# Refining a minibinder against a halobacterial UspA-like protein

Our target is the universal stress protein UspA-like protein from Halobacteria.

Target sequence: MYERVLCPTDGSDNAELAAKRAIRMAKQYNAELHVLYVVEKSREDPEQKGLAEKIAEERKAARSVIERLERNAADAGIAVESTVTTGIPRTAIETYADDHDIGAIVIGSTGADGVSEKLLGTVSKYVVNEAPADVLIVRRDSEIE

Starting binder sequence: NRVYTAREVERARRRLERLIRKYRRYRASGDPEDLRHLYGMMERFRARFPGLRYAPARDLGELLARFEEAYRAVRRILRRLQ

Backbone model:
Amino acid sequence: MYERVLCPTDGSDNAELAAKRAIRMAKQYNAELHVLYVVEKSREDPEQKGLAEKIAEERKAARSVIERLERNAADAGIAVESTVTTGIPRTAIETYADDHDIGAIVIGSTGADGVSEKLLGTVSKYVVNEAPADVLIVRRDSEIE
Amino acid sequence: NRVYTAREVERARRRLERLIRKYRRYRASGDPEDLRHLYGMMERFRARFPGLRYAPARDLGELLARFEEAYRAVRRILRRLQ
Repeated sequence: MYERVLCPTDGSDNAELAAKRAIRMAKQYNAELHVLYVVEKSREDPEQKGLAEKIAEERKAARSVIERLERNAADAGIAVESTVTTGIPRTAIETYADDHDIGAIVIGSTGADGVSEKLLGTVSKYVVNEAPADVLIVRRDSEIE
Repeated sequence: NRVYTAREVERARRRLERLIRKYRRYRASGDPEDLRHLYGMMERFRARFPGLRYAPARDLGELLARFEEAYRAVRRILRRLQ
């Protein structure tokens, strides 16, 4: 059914839950797993002092998250492709899914925190509405086996 | 001249429809960053599906014409914004 499954991550606990589900889903469908870590670039102050250092720090943290997910995918016998990019999460996810013919996106309901918008975080809501793929929203109480 | 499967054509059609819808929204808003994002997606589509107009699919020609009109409009706008 799905040939390629995308799991966007920001390293949060919700993203880790989504990653476990994405691995299980990729195994179930014999799909490639694509992991995308987006280092967020703010639109509010692109010339902010220290921005380059903050981005470099997050890129280093991203590698640790990616390496862990790659190990987990390898342990599950799943082909995995990983990408770290800098940009606006919602558009990076949309672009990646379009460019790689992603069939399914597995994403947490919220990012680093519970969002005041009630149902979905801003990124998840955008992805559901705009991405060229089926979307599975993973909530904190989801079982992962 | 690439030959496309029926599945590839259907994927391309869905992408065209999305790009045209996105154009209508972004033209109305006028946000330059949204238009730059859209232009990038249009460029990637054109690179991914060369020669799509030759695929044997009903109504694809009309959809492609609307896409090309939108593509040229966005390019024109962005050139004026530098």

Every verdict on binding comes from a predicted score for the interface, and the structures too are computed, not measured.

## 1. Positions 7 and 41

We take the starting binder as our template and change R to N at position 7 and M to R at position 41. This variant scores below the template. Beforehand, R7 on the binder's first helix forms a salt bridge with target E3, and M41 on the second rests against target E94. The variant cannot be placed reliably on the target, so we cannot tell which change matters.

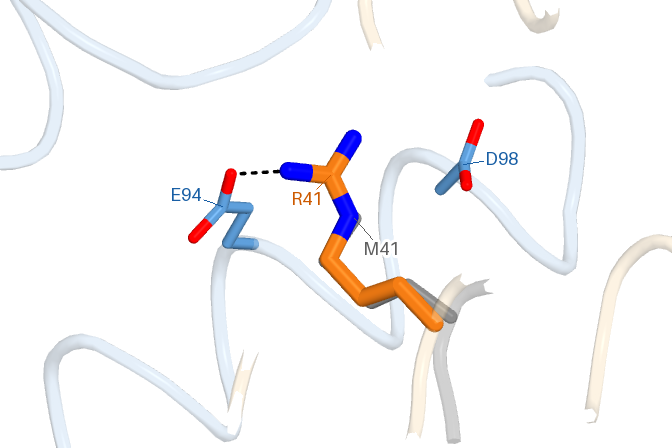
M to R at binder position 41, with the old side chain gray, the new one orange, and target E94 and D98 blue. In every panel, a dashed line is a polar contact in that particular model; a bond that most other predictions lack is treated as absent in the text.

## 2. Positions 15 and 18

Next come R to K at position 15 and R to E at position 18, which together are predicted to impair binding. In the template, both arginines pair with target D98, and R18 also leans on target P132. No dependable pose emerges, but we may suspect the glutamate, which brings negative charge to an acidic patch.

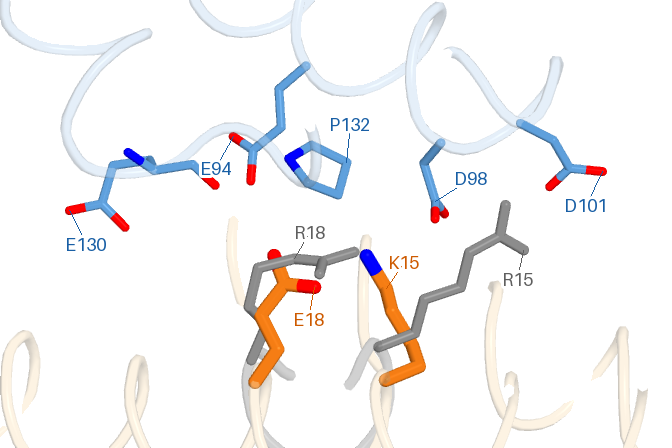
R to K at position 15 and R to E at position 18, with target E94, D98, D101, E130 and P132.

## 3. Position 15

What about R to K at position 15 alone? It gives a large predicted gain and becomes the template. Lysine keeps the salt bridges to target D98 and D101 and the hydrogen bond to D98's backbone. Packing against D98 disappears, as does binder R44's hydrogen bond to target T95, so the contacts do not explain the gain. We can, however, now trace the previous loss to the glutamate at position 18.

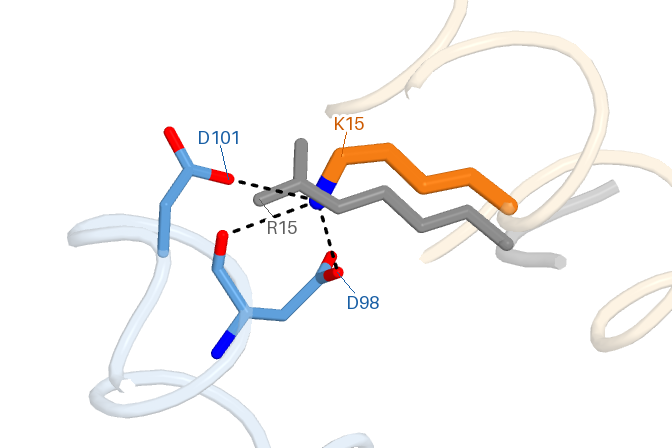
R to K at position 15, with target D98 and D101.

## 4. Positions 26 and 41

With Y to R at position 26 and M to N at position 41, the modelled interaction gets much weaker. The template's Y26 only grazes target Y126 and E130, while its M41 lies against target E94 and D98. Short, polar asparagine may give up that packing, though we have no trustworthy pose to check.

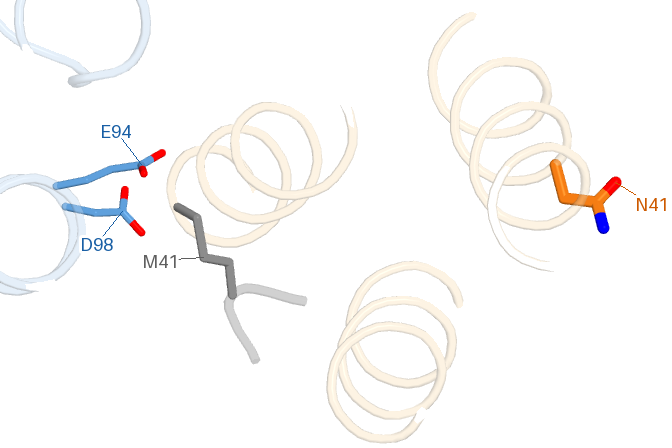
M to N at position 41, overlaid on the template's pose, with target E94 and D98.

## 5. Positions 15 and 48

Now we change K to V at position 15 and R to Y at position 48, and the variant scores far below the template. Each original side chain pairs with target D101 and hydrogen-bonds to the backbone of target D98. The new arrangement is uncertain, but removing two positive charges here is a plausible cause.

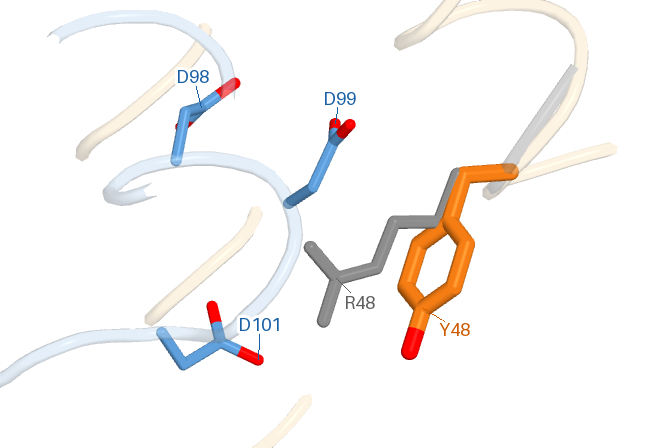
R to Y at position 48, overlaid on the template's pose, with target D98, D99 and D101.

## 6. Positions 11 and 41

Combining R to E at position 11 with M to K at position 41 is expected to reduce affinity sharply. Binder R11 forms a salt bridge with target D101, which glutamate could repel, and lysine may pack less well than M41 against target E94 and D98. Without a reliable pose, both ideas stay open.

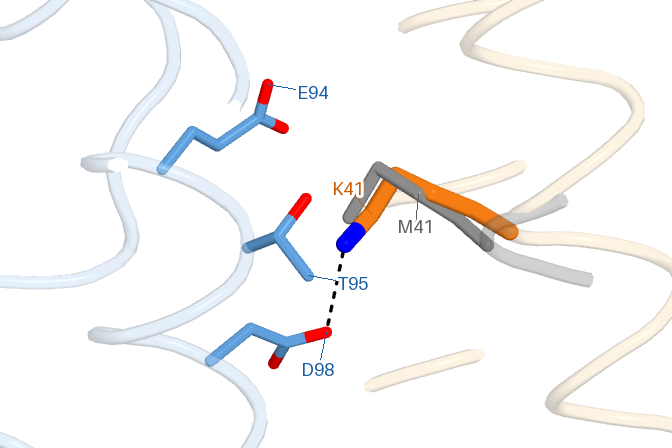
M to K at position 41, with target E94, T95 and D98.

## 7. Positions 18 and 41

Here we have R to K at position 18 and M to Y at position 41, and the result is a large predicted loss. The template's R18 does three jobs on the target: it pairs with E94, hydrogen-bonds to the backbone of E130 and touches P132. Lysine may not manage all three, or tyrosine may be too bulky for methionine's place. The variant's placement is too uncertain to say.

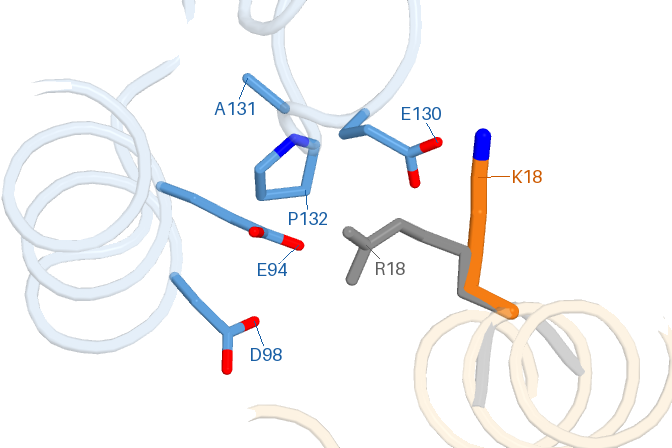
R to K at position 18, overlaid on the template's pose, with target E94, D98, E130 and P132.

## 8. Positions 11 and 48

The variant with R to N at position 11 and R to A at position 48 scores below the template. Both arginines form salt bridges with target D101. Afterwards, binder N11 offers it a hydrogen bond, while A48 makes no lasting contact with the target. A neutral hydrogen bond probably cannot make up for the missing charges.

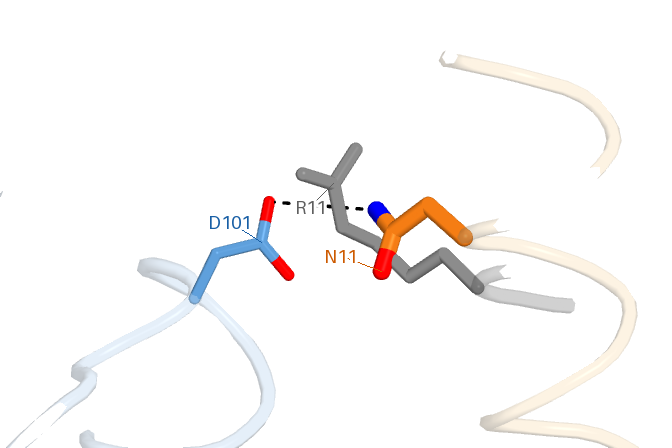
R to N at position 11, with target D101.

## 9. Positions 15 and 37

Changing K to H at position 15 and H to N at position 37 is predicted to impair binding severely. Histidine is shorter than lysine and mostly neutral, so it is unlikely to keep the salt bridges to target D98 and D101. We also remove binder H37, which sits against target T91 and E94 and hydrogen-bonds to the latter. No convincing pose remains, and either replacement could be responsible.

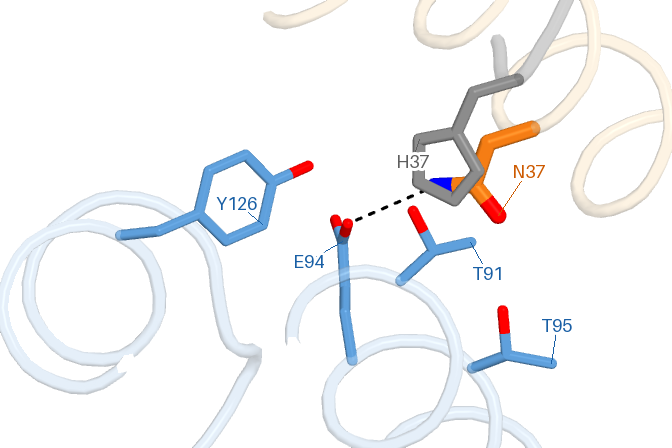
H to N at position 37, with target T91, E94, T95 and Y126.

## 10. Positions 11 and 16

Next, R to L at position 11 comes with L to M at position 16. The pair is expected to enhance affinity, and both enter the template. Binder R11 pairs with target D101 but also sits near the positive target R4, whereas L11 merely brushes D101. Relief of that repulsion might outweigh losing the salt bridge and binder R48's hydrogen bond to the backbone of target D98. Position 16 has no stable target contact before or after, yet we cannot exclude a contribution.

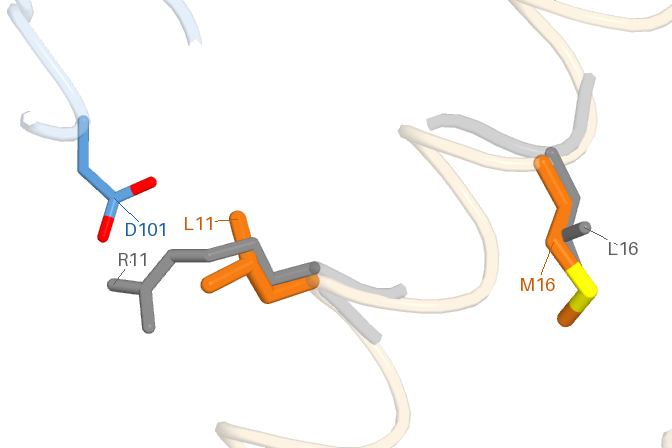
R to L at position 11 and L to M at position 16, with target D101.

## 11. Positions 23 and 41

With Y to T at position 23 and M to L at position 41, the modelled interaction gets stronger, and we carry both forward. Packing at position 41 moves from target E94 to T95, whose methyl group may suit leucine. That fits the losses in variants with R, N, K or Y here. Still, none isolates position 41, and position 23, though it never steadily engages the target, could act indirectly.

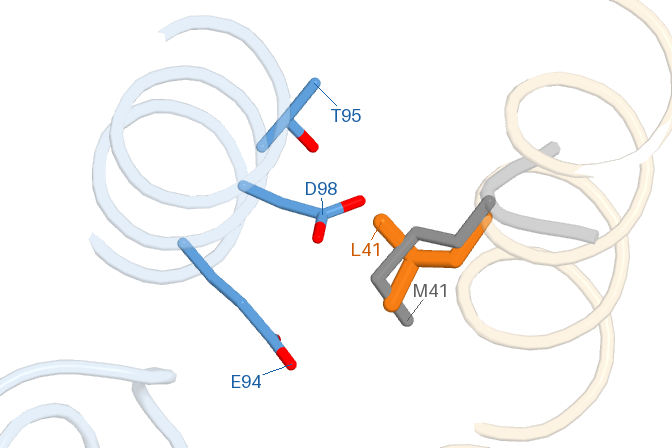
M to L at position 41, with target E94, T95 and D98.

## 12. Positions 22 and 37

Consider K to W at position 22 with H to K at position 37. This variant scores far below the template, and the binder shifts. K22's salt bridges to target E94 and E130 give way to tryptophan packing against target E94, T95, D98 and P132. Position 37 trades its hydrogen bond to E94 for one to the backbone of target T86, and binder R7 loses target E3. New salt bridges form elsewhere but apparently do not compensate.

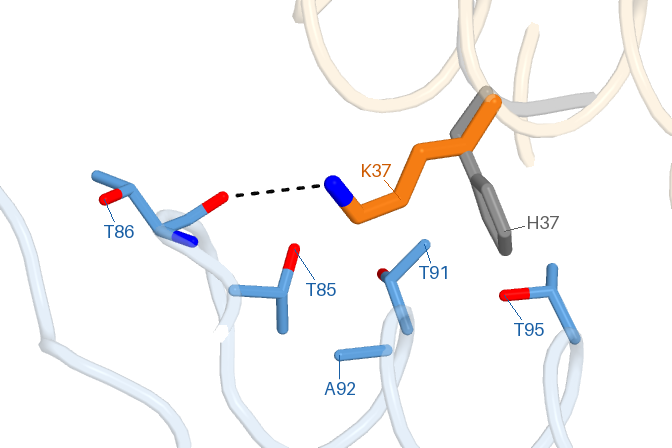
H to K at position 37, with the template overlaid on the new pose beside target T86, T91 and A92.

## 13. Position 25

A single replacement, R to K at position 25, leaves predicted binding about the same, so the template keeps its arginine. Either side chain forms a salt bridge with target E130. Despite small rearrangements elsewhere, this suggests that charge counts for more than shape here.

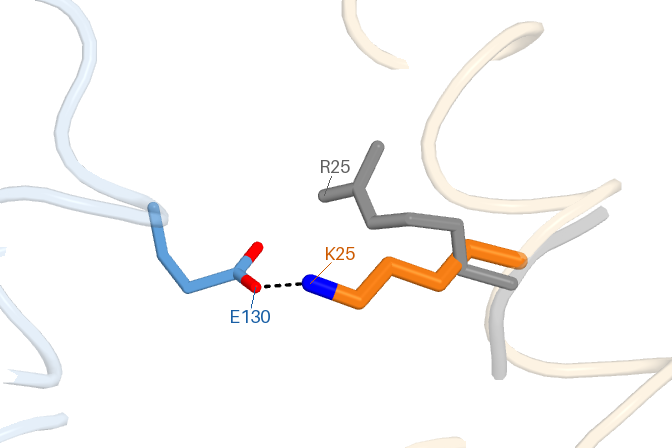
R to K at position 25, with target E130.

## 14. Positions 18 and 26

Pairing R to P at position 18 with Y to F at position 26 brings a large predicted loss. Proline keeps none of R18's contacts with target E94, E130 and P132, and may distort the first helix. Phenylalanine nestles against target Y126 and E130 but lacks the hydroxyl for a hydrogen bond to Y126. Proline is the likelier cause, although we never see it alone.

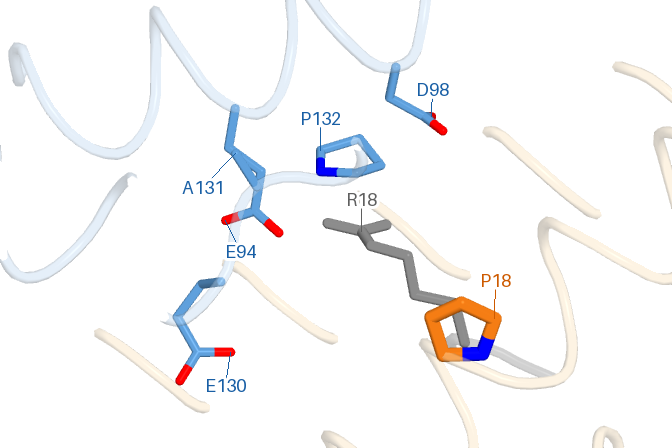
R to P at position 18, with target E94, D98, E130 and P132.

## 15. Positions 15 and 22

When we change K to N at position 15 and K to H at position 22, the modelled interaction gets far weaker. Between them, these lysines pair with target D98, D101, E94 and E130. Largely neutral substitutes would forfeit that attraction, which may be why no credible pose appears.

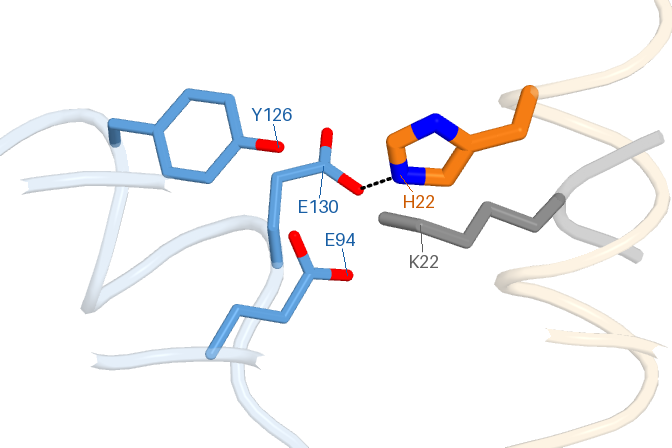
K to H at position 22, with target E94, Y126 and E130.

## 16. Position 48

On its own, R to V at position 48 is expected to reduce affinity greatly. The salt bridge to target D101 goes, and valine finds no steady partner. Binder L41 also leaves target T95, although binder R18 gains a bridge to target D98. As the variants with tyrosine and alanine also suggest, this position seems to need a long, positive side chain.

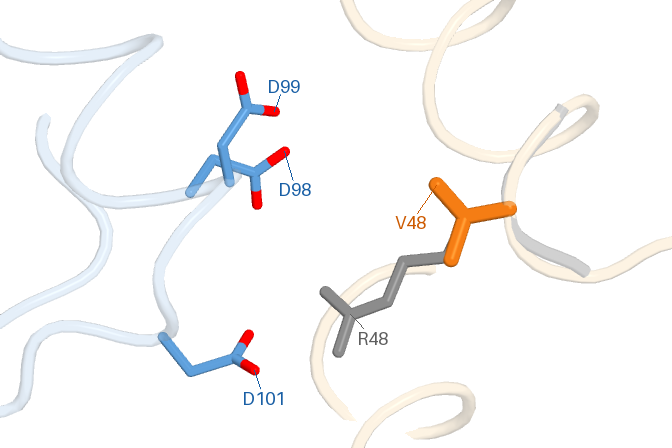
R to V at position 48, with target D98, D99 and D101.

## 17. Position 22

The replacement K to D at position 22 is predicted to impair binding heavily. Lysine bridges target E94 and E130, and aspartate would put a negative charge beside both. Repulsion is the natural inference, though the variant has no reliable pose to show it.

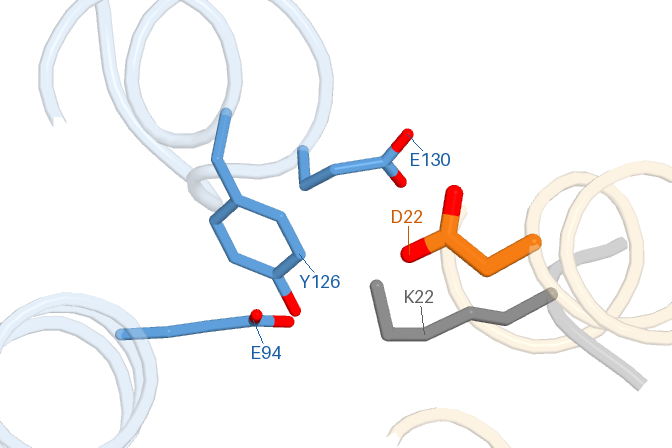
K to D at position 22, with target E94, Y126 and E130.

## What this target wants

Our best design is variant 11, which scores far above the start and has a confidently predicted interface. It carries R to L at position 11, R to K at position 15, L to M at position 16, Y to T at position 23 and M to L at position 41.

Final binder sequence: NRVYTAREVELARRKMERLIRKTRRYRASGDPEDLRHLYGLMERFRARFPGLRYAPARDLGELLARFEEAYRAVRRILRRLQ

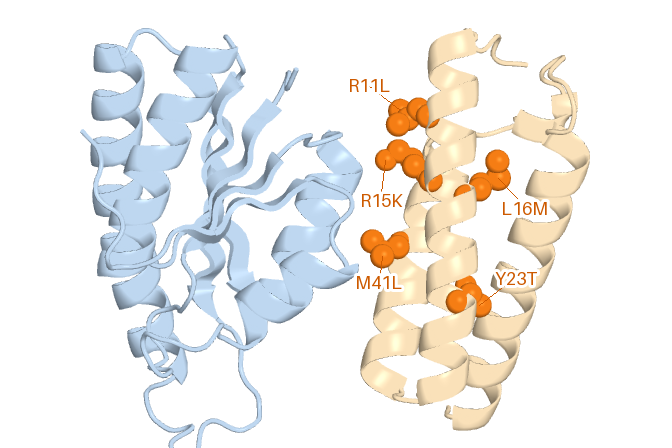
The final complex, with the target pale blue, the binder pale orange and side chains that differ from the start as orange spheres.

The predictions favor two helices presenting positive charges to an acidic surface. On the first, binder K15 meets target D98 and D101, while R18, K22 and R25 cover the patch around target E94 and E130, and R7 reaches target E3. On the second, binder R44 and R48 pair with target D99 and D101 respectively, and binder E33 complements target R90.

The choice of positive residue matters. Lysine is strongly preferred to arginine at position 15, either serves at 25, and arginine is the safer choice at 18. Among the charges, the predictions favor leucine at 11 and 41, histidine at 37 and tyrosine at 26, though that evidence comes only from paired replacements. Above all, they argue against an acidic residue at 18 or 22, and against giving up the long, positive side chains at 15, 18, 22 and 48.